Q: The target is a STAS-like domain-containing protein from Pelistega, possibly a single domain of it: MLFRIIHPYLEQGEQVIVSFEGVDSLPSSFVNTALLPLLHHFSFKTIKESLFFENTNSQINTMIKDRFKSATEKQLIIPVVSEPKQPLA

The binder is a nanobody, numbered sequentially along its chain, and starts as: QVQLQESGGGLVQAGGSLKLSCTASGLTSSSSVMGWFRQIARKKREFVASINNRGRTLNYLDSVKGRFIISRDDAKNTLYLQMNSLKPEDTAVYYCAAAGSSPWDNDEEEYDYWGQGTQVTVSS

Predicted starting complex, target first:
Amino acid sequence: MLFRIIHPYLEQGEQVIVSFEGVDSLPSSFVNTALLPLLHHFSFKTIKESLFFENTNSQINTMIKDRFKSATEKQLIIPVVSEPKQPLA
Amino acid sequence: QVQLQESGGGLVQAGGSLKLSCTASGLTSSSSVMGWFRQIARKKREFVASINNRGRTLNYLDSVKGRFIISRDDAKNTLYLQMNSLKPEDTAVYYCAAAGSSPWDNDEEEYDYWGQGTQVTVSS
Repeated sequence: MLFRIIHPYLEQGEQVIVSFEGVDSLPSSFVNTALLPLLHHFSFKTIKESLFFENTNSQINTMIKDRFKSATEKQLIIPVVSEPKQPLA
Repeated sequence: QVQLQESGGGLVQAGGSLKLSCTASGLTSSSSVMGWFRQIARKKREFVASINNRGRTLNYLDSVKGRFIISRDDAKNTLYLQMNSLKPEDTAVYYCAAAGSSPWDNDEEEYDYWGQGTQVTVSS
């Protein structure tokens, strides 16, 4: 689970680069389950300073930006990420 | 205080190559990403490529992948763009840009500092 990989590094103030090499598109469910839970633990400013994405395309960029924008604008508690799988979009 | 200055532009035949340089001065210790944009006439500046402060290439515009190579030399505070297999549609003013935080999309609004641009003209 990508969230559990990223979390310790951001907690220590380290930079993390996530590669989408070989990935043509992301569903919203991936961003919601793998990335948005970071907002439960860190400010958006902290995430922006430390989390980088490489080998993206416009769809991937837009999906990530729109999901984070929606979550921060509504100030929603990220849906509880339990060990059971989340539905795919 | 922050100054970015591009150089290396010019006129080149289709199929040719150019290498652009961008020297940076006055940057504080934490410009996290640098990149190249280009602008054709009255259009919005188009993202070309980006590289982080550790020299890892982050992204390329799809139409330039495999032809353009972004790189940087930290000792010289210089950003490069090697442009190969140039096409007439690559004709534009090329801009160097820098951002203080990670730009998650390739939008010009994510970049805080800009150079004045260098003209690249590719003739058929």

Where is the site?

A: It spans target helices bearing Phe44, Lys48, Lys65 and Phe68, strands bearing Ile17 and Leu51 to Glu54, and adjoining loops. All structures and outcomes here come from comparing predicted interfaces, not from measurement.

Q: What does p.Leu58Val + p.Asn59Arg + p.Asp105Lys do? In CDR2, Leu58 touches target Phe52 and Asn55, and Asn59 hydrogen-bonds to target Thr56. In CDR3, Asp105 pairs with target Lys65.

A: Predicted binding is weaker, with no reliable pose. Placing lysine opposite lysine may contribute.

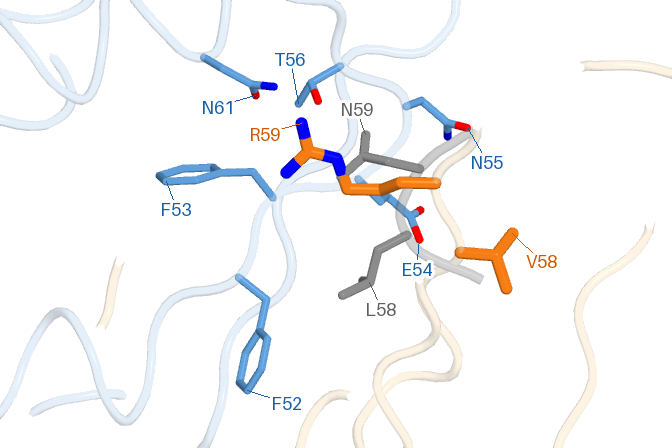
Changes p.Asn59Arg + p.Leu58Val are overlaid on the earlier pose, with old side chains gray, new ones orange and target residues, including Phe52 and Thr56, blue. In every panel, a dashed line is a polar contact in that particular model; the text goes by what most predictions agree on, which may be fewer bonds.

Q: And p.Thr57Val + p.Ser102Pro + p.Pro103Arg? Ser102 hydrogen-bonds to target Lys48 and Leu51, while Thr57 and Pro103 graze target Glu54 and Lys48, respectively.

A: This design also has weaker predicted binding than the start. Its placement is uncertain, but proline lacks serine's hydroxyl and backbone NH, which could cost those bonds.

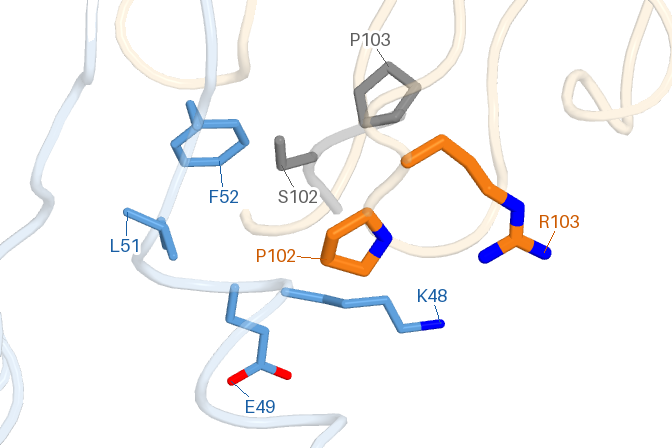
Changes p.Ser102Pro + p.Pro103Arg appear with target Lys48 and Leu51.

Q: What about p.Trp104Phe alone? Trp104 sits among target Phe44, Ile47, Phe53, Ile64 and Phe68, and hydrogen-bonds to target Leu51's backbone.

A: Predicted binding is about the same, so the start remains the incumbent. A smaller aromatic ring may suffice in this hydrophobic pocket, though the pose is unsure.

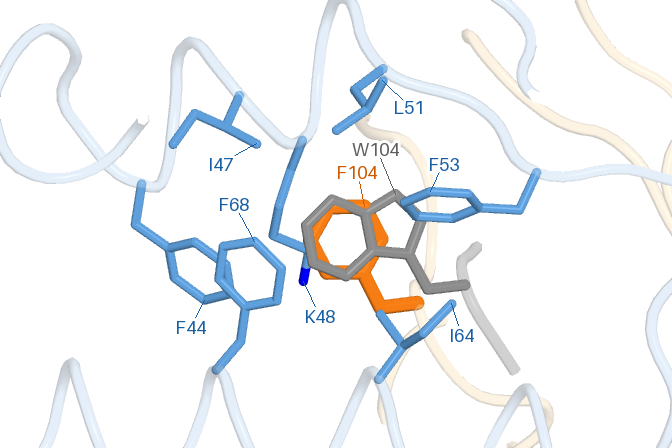
Change p.Trp104Phe is shown with target Phe44, Phe53 and Phe68.

Q: How does p.Val33Ile + p.Ser102Leu + p.Asn106Thr fare? Val33, in CDR1, and Ser102 rest against target Phe52; Asn106 skims target Asn61.

A: Weaker binding is predicted, without a dependable pose. Larger side chains might crowd target Phe52.

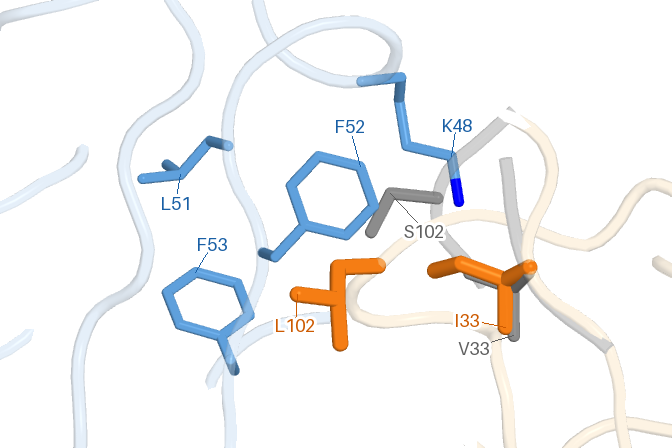
Changes p.Ser102Leu + p.Val33Ile are overlaid on the earlier pose beside target Phe52.

Q: And p.Asn52Leu + p.Thr57Gly + p.Trp104Phe? Binder Asn52 lies against target Phe52, Thr57 hardly reaches target Glu54, and Trp104 fills the pocket.

A: Predicted binding is stronger, making this the incumbent. Leu52 contacts target Gln15, Ile17 and Phe52, Gly57's backbone bonds to target Glu54, and Phe104 occupies the pocket. Since p.Trp104Phe alone is neutral, the CDR2 pair probably helps, through nonpolar packing and backbone freedom.

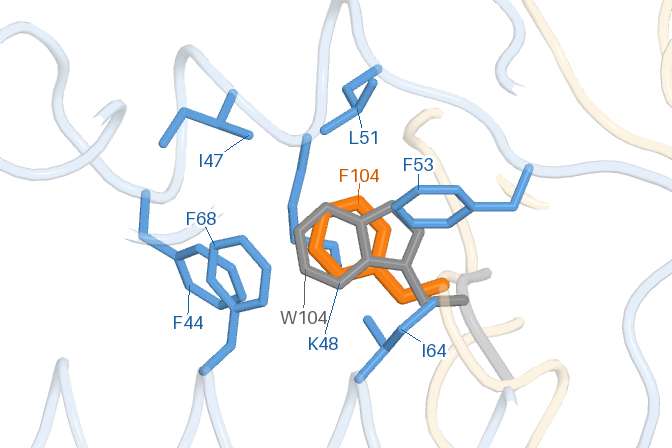
Change p.Trp104Phe appears with target Phe44, Leu51 and Phe68.

Q: What of p.Thr28Ile + p.Leu52Asn + p.Gly57Thr? It reverts that pair, with its contacts to target Ile17 and Glu54; Thr28 has no consistent partner.

A: Predicted binding comes out weaker. The pose shifts, Asn52 trades packing for a hydrogen bond to target Glu54, and neither Thr57 nor Ile28 makes lasting contact. That supports the CDR2 explanation.

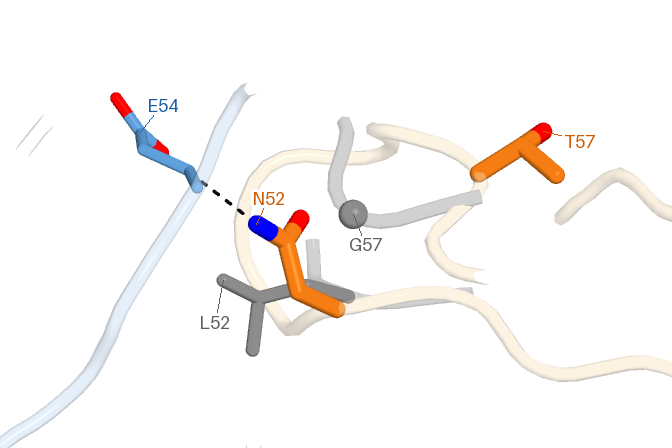
Changes p.Leu52Asn + p.Gly57Thr appear with target Glu54, the old binder overlaid on the new pose.

Q: And p.Leu52Thr + p.Arg56Gly + p.Leu58His? Leu52 and Arg56 cover target Ile17, and Leu58 pairs backbones with target Asn55.

A: Predicted binding is much weaker, and no credible pose emerges. Shorter side chains may leave target Ile17 uncovered.

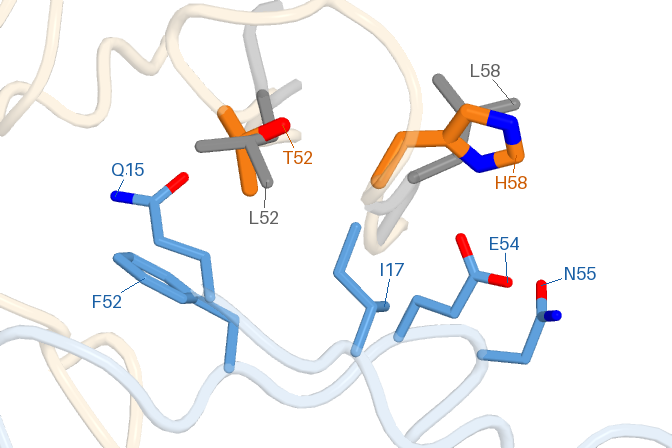
Changes p.Leu52Thr + p.Leu58His are drawn with target Ile17, Phe52 and Asn55.

Q: What happens with p.Leu58Phe + p.Ser101Ile + p.Phe104Gln? Leu58 bonds to target Asn55, Ser101 touches target Lys48, and Phe104 holds the pocket.

A: The prediction is far weaker binding. Placement is unclear, but polar glutamine probably suits the hydrophobic pocket poorly.

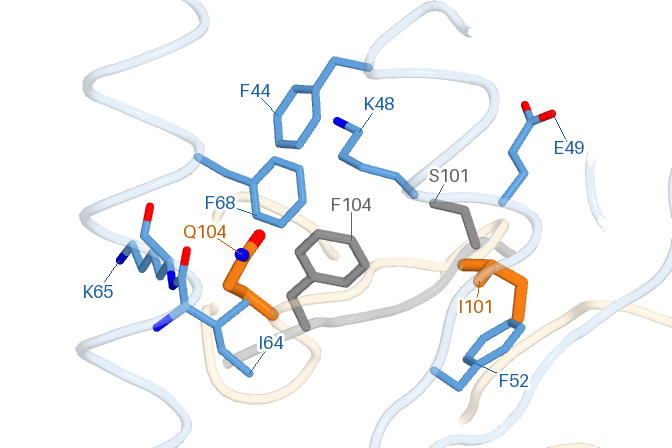
Changes p.Phe104Gln + p.Ser101Ile appear with target Phe44, Lys48 and Phe68.

Q: And p.Thr28Val + p.Ser32Lys + p.Ser101Glu? Of these, only Ser101 has a steady partner, target Lys48.

A: Predicted binding is essentially unchanged, and the incumbent stays. Lys32 reaches target Phe52 and the backbone of target Glu49. Glu101 touches target Lys48 but also nears that glutamate, so repulsion may offset any gain.

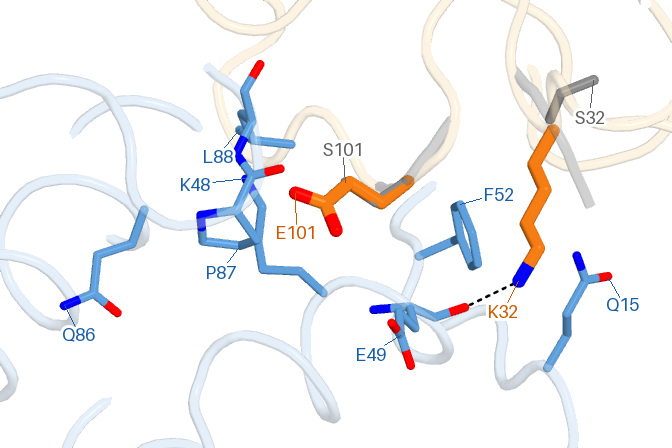
Changes p.Ser101Glu + p.Ser32Lys are shown with target Lys48, Glu49 and Phe52.

Q: How about p.Val33Ala + p.Phe104Tyr + p.Asp107Glu? Val33 meets target Phe52, Phe104 sits in the pocket, and Asp107 pairs with target Lys65.

A: Much weaker binding is predicted, with no trustworthy pose. Lost packing or a buried hydroxyl could be responsible.

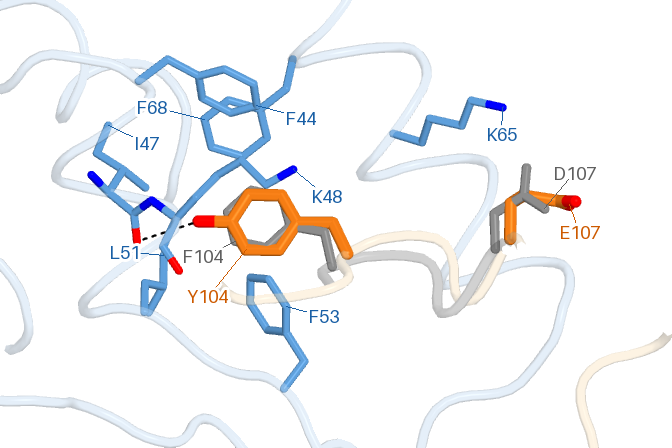
Changes p.Phe104Tyr + p.Asp107Glu appear with target Phe44, Phe53 and Lys65.

Q: And p.Leu52Gln + p.Asp105Gln + p.Glu110Thr? Leu52 covers target Ile17 and Phe52; Asp105 and Glu110 form salt bridges with target Lys65 and Lys48, respectively.

A: Predicted binding is far weaker and the pose unresolved. A hydrophobic side chain and two charges disappear together, so the cause cannot be isolated.

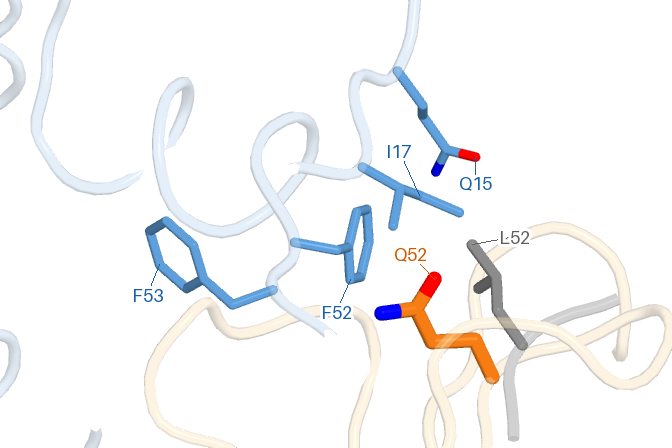
Change p.Leu52Gln is drawn with target Gln15, Ile17 and Phe52.

Q: What does p.Asp105Gly do alone? Asp105 contacts target Asn61 as well as pairing with target Lys65.

A: It makes predicted binding much stronger and becomes the incumbent. Gly105 only brushes those residues, but Ser31 gains a hydrogen bond to target Gln15, Phe104 reaches target Ile47, and Asp107 lies against target Lys65. Glycine may let CDR3 settle in a way that outweighs the lost salt bridge.

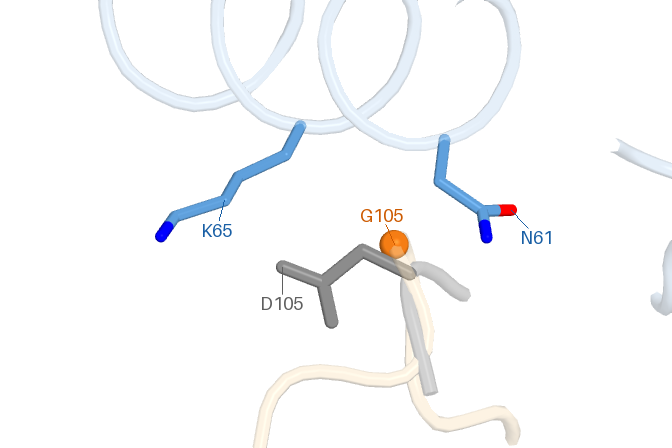
Change p.Asp105Gly appears with target Asn61 and Lys65.

Q: And p.Ser101Asp + p.Ser102Ile + p.Asn106Asp? Both serines touch target Lys48, Ser102 bonds to target Leu51, and Asn106 grazes target Thr56 and Asn61.

A: Predicted binding turns much weaker, without a convincing pose. Losing Ser102's hydroxyl or adding an acid near target Glu49 may be the cause.

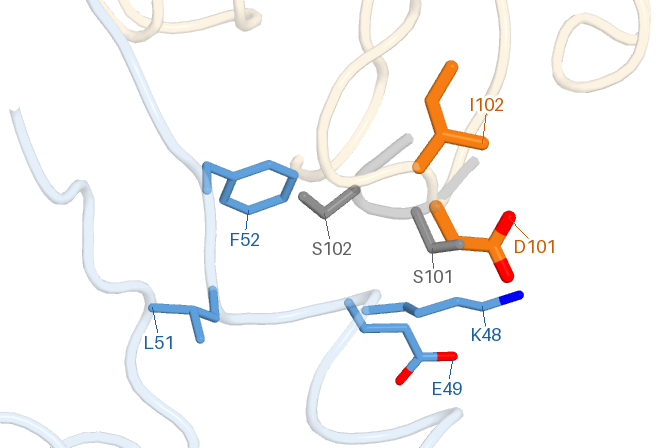
Changes p.Ser102Ile + p.Ser101Asp are shown with target Lys48, Glu49 and Leu51.

Q: What about p.Gly57Ser + p.Ser101Arg + p.Ser102Leu? It alters the same serines, plus the glycine bonded to target Glu54.

A: Far weaker binding is predicted. The binder shifts, positions 57 and 102 lose their hydrogen bonds, and Phe104 leaves target Phe44. Added bulk probably disrupts the close backbone fit.

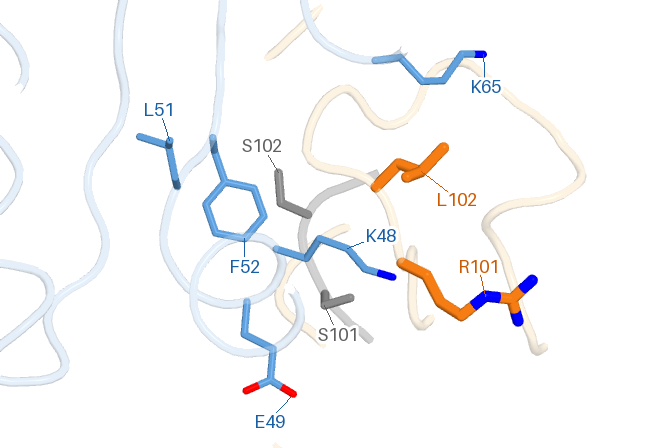
Changes p.Ser102Leu + p.Ser101Arg appear with target Lys48, Phe52 and Lys65.

Q: And p.Ser31Asn + p.Asn106His + p.Glu110Asp? Ser31 bonds to target Gln15, Asn106 skims target Asn61, and Glu110 pairs with target Lys48.

A: With stronger predicted binding, this design becomes the incumbent. Asn31 keeps the bond, His106 rests on target Asn61, and Asp110 and Glu109 join Asp107 in pairing with target Lys65. That acidic cluster may help, though no single change can be credited.

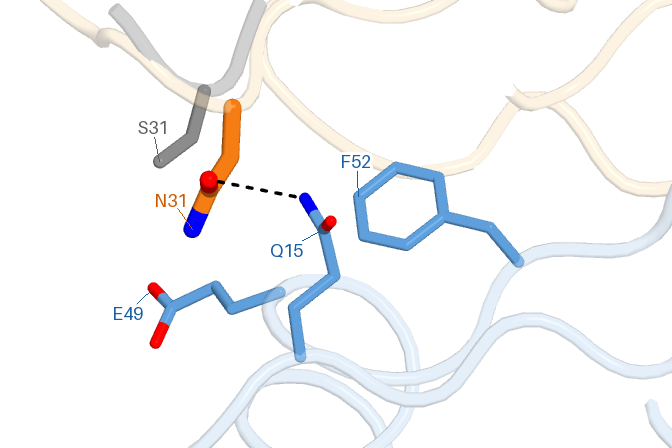
Change p.Ser31Asn is drawn with target Gln15, Glu49 and Phe52.

Q: What of p.Gly57Thr alone, where the backbone bonds to target Glu54?

A: Predicted binding is much weaker. That bond goes, as do those from Arg56 to target Gln15 and Asn59 to target Phe53. New contacts, including a salt bridge from Arg56 to target Glu54, do not compensate. Glycine probably permits a loop shape that threonine resists.

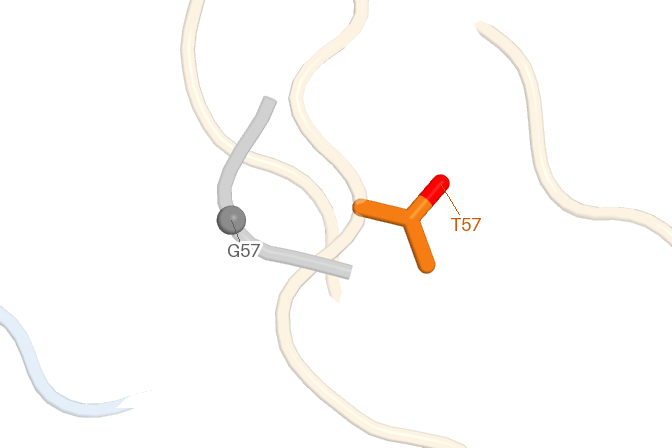
Change p.Gly57Thr is shown with the old binder overlaid on the new pose.

Q: And p.Asn31Tyr + p.Ser102Leu + p.Asp110Arg? Asn31 bonds to target Gln15, Ser102 to target Lys48 and Leu51, and Asp110 pairs with target Lys65.

A: This gives far weaker predicted binding and no reliable placement. Arginine may repel the lysine, and Ser102's hydroxyl is again missing.

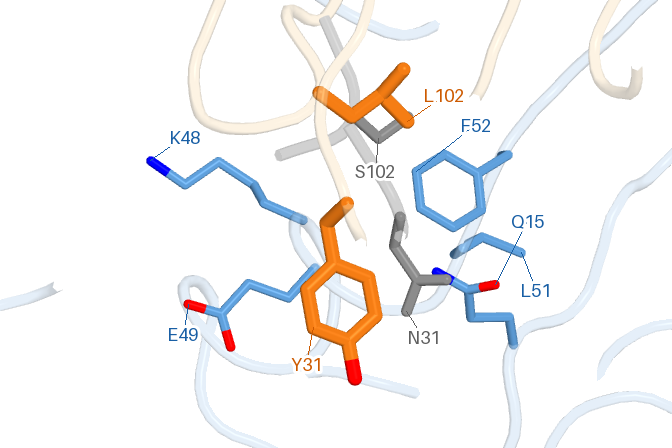
Changes p.Ser102Leu + p.Asn31Tyr appear with target Gln15, Lys48 and Leu51.

Q: How does p.Arg56Glu + p.Gly57Trp + p.Asn59Lys fare? Arg56 contacts target Gln15 and Ile17, Gly57 bonds to target Glu54, and Asn59 to target Phe53, Asn55 and Thr56.

A: Predicted binding is much weaker. The pose is doubtful, but such different side chains probably cannot preserve this hydrogen-bond network.

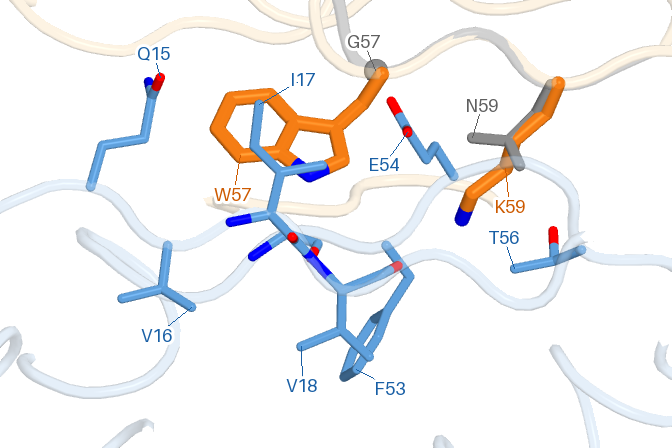
Changes p.Asn59Lys + p.Gly57Trp are overlaid on the earlier pose beside target Phe53, Glu54 and Thr56.

Q: And p.Leu58Arg + p.Ser102Leu + p.Phe104Tyr? Leu58 bonds to target Asn55, Ser102 to target Lys48 and Leu51, and Phe104 fills the pocket.

A: Again, far weaker binding is predicted. Arg58 keeps its backbone bond, Leu102 packs broadly but loses the bond to target Leu51, and Tyr104 bonds to the backbones of target Ile47 and Leu51. These contacts do not readily explain so large a drop.

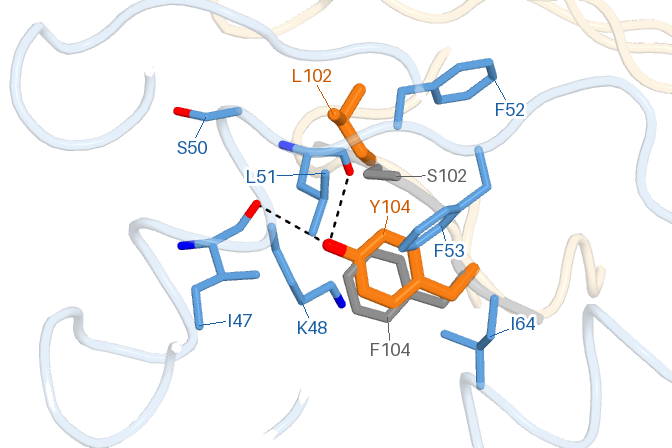
Changes p.Phe104Tyr + p.Ser102Leu are drawn with target Ile47, Lys48 and Leu51.

Q: Which design is best overall?

A: The one carrying p.Ser31Asn + p.Asn52Leu + p.Thr57Gly + p.Trp104Phe + p.Asp105Gly + p.Asn106His + p.Glu110Asp. It has a confidently modelled interface and much stronger predicted binding than the start: QVQLQESGGGLVQAGGSLKLSCTASGLTSSNSVMGWFRQIARKKREFVASILNRGRGLNYLDSVKGRFIISRDDAKNTLYLQMNSLKPEDTAVYYCAAAGSSPFGHDEEDYDYWGQGTQVTVSS

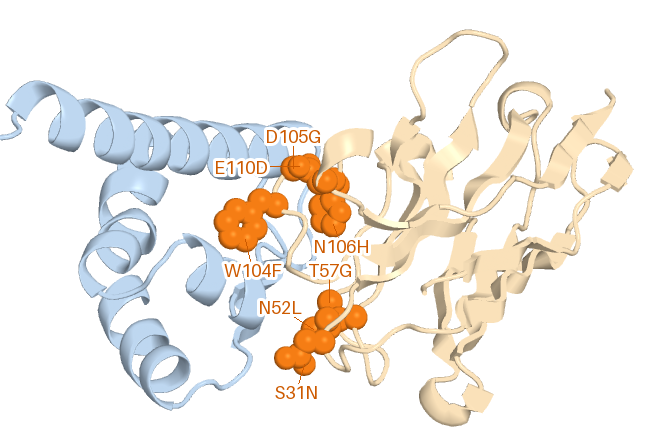
The final complex shows the target in pale blue and the binder in pale orange, with side chains that differ from the start as orange spheres.

Q: What does this target want from a binder?

A: The predictions favor phenylalanine at binder position 104 in the hydrophobic pocket, with tryptophan comparable in the starting design, and nonpolar Leu52 and Val33 against target Phe52. They favor small polar Asn59 and Ser102 for bonding to the target's backbone, and acids at 107, 109 and 110 around target Lys65. The clearest evidence, from single changes, supports glycine at 57 and 105, probably for loop fit.

They disfavor larger residues at 57, proline or bulky hydrophobic residues at 102, polar replacements at 52, glutamine or tyrosine at 104, and positive charges facing target Lys65. Apart from threonine at 57, these cautions rest on combined changes and are less certain.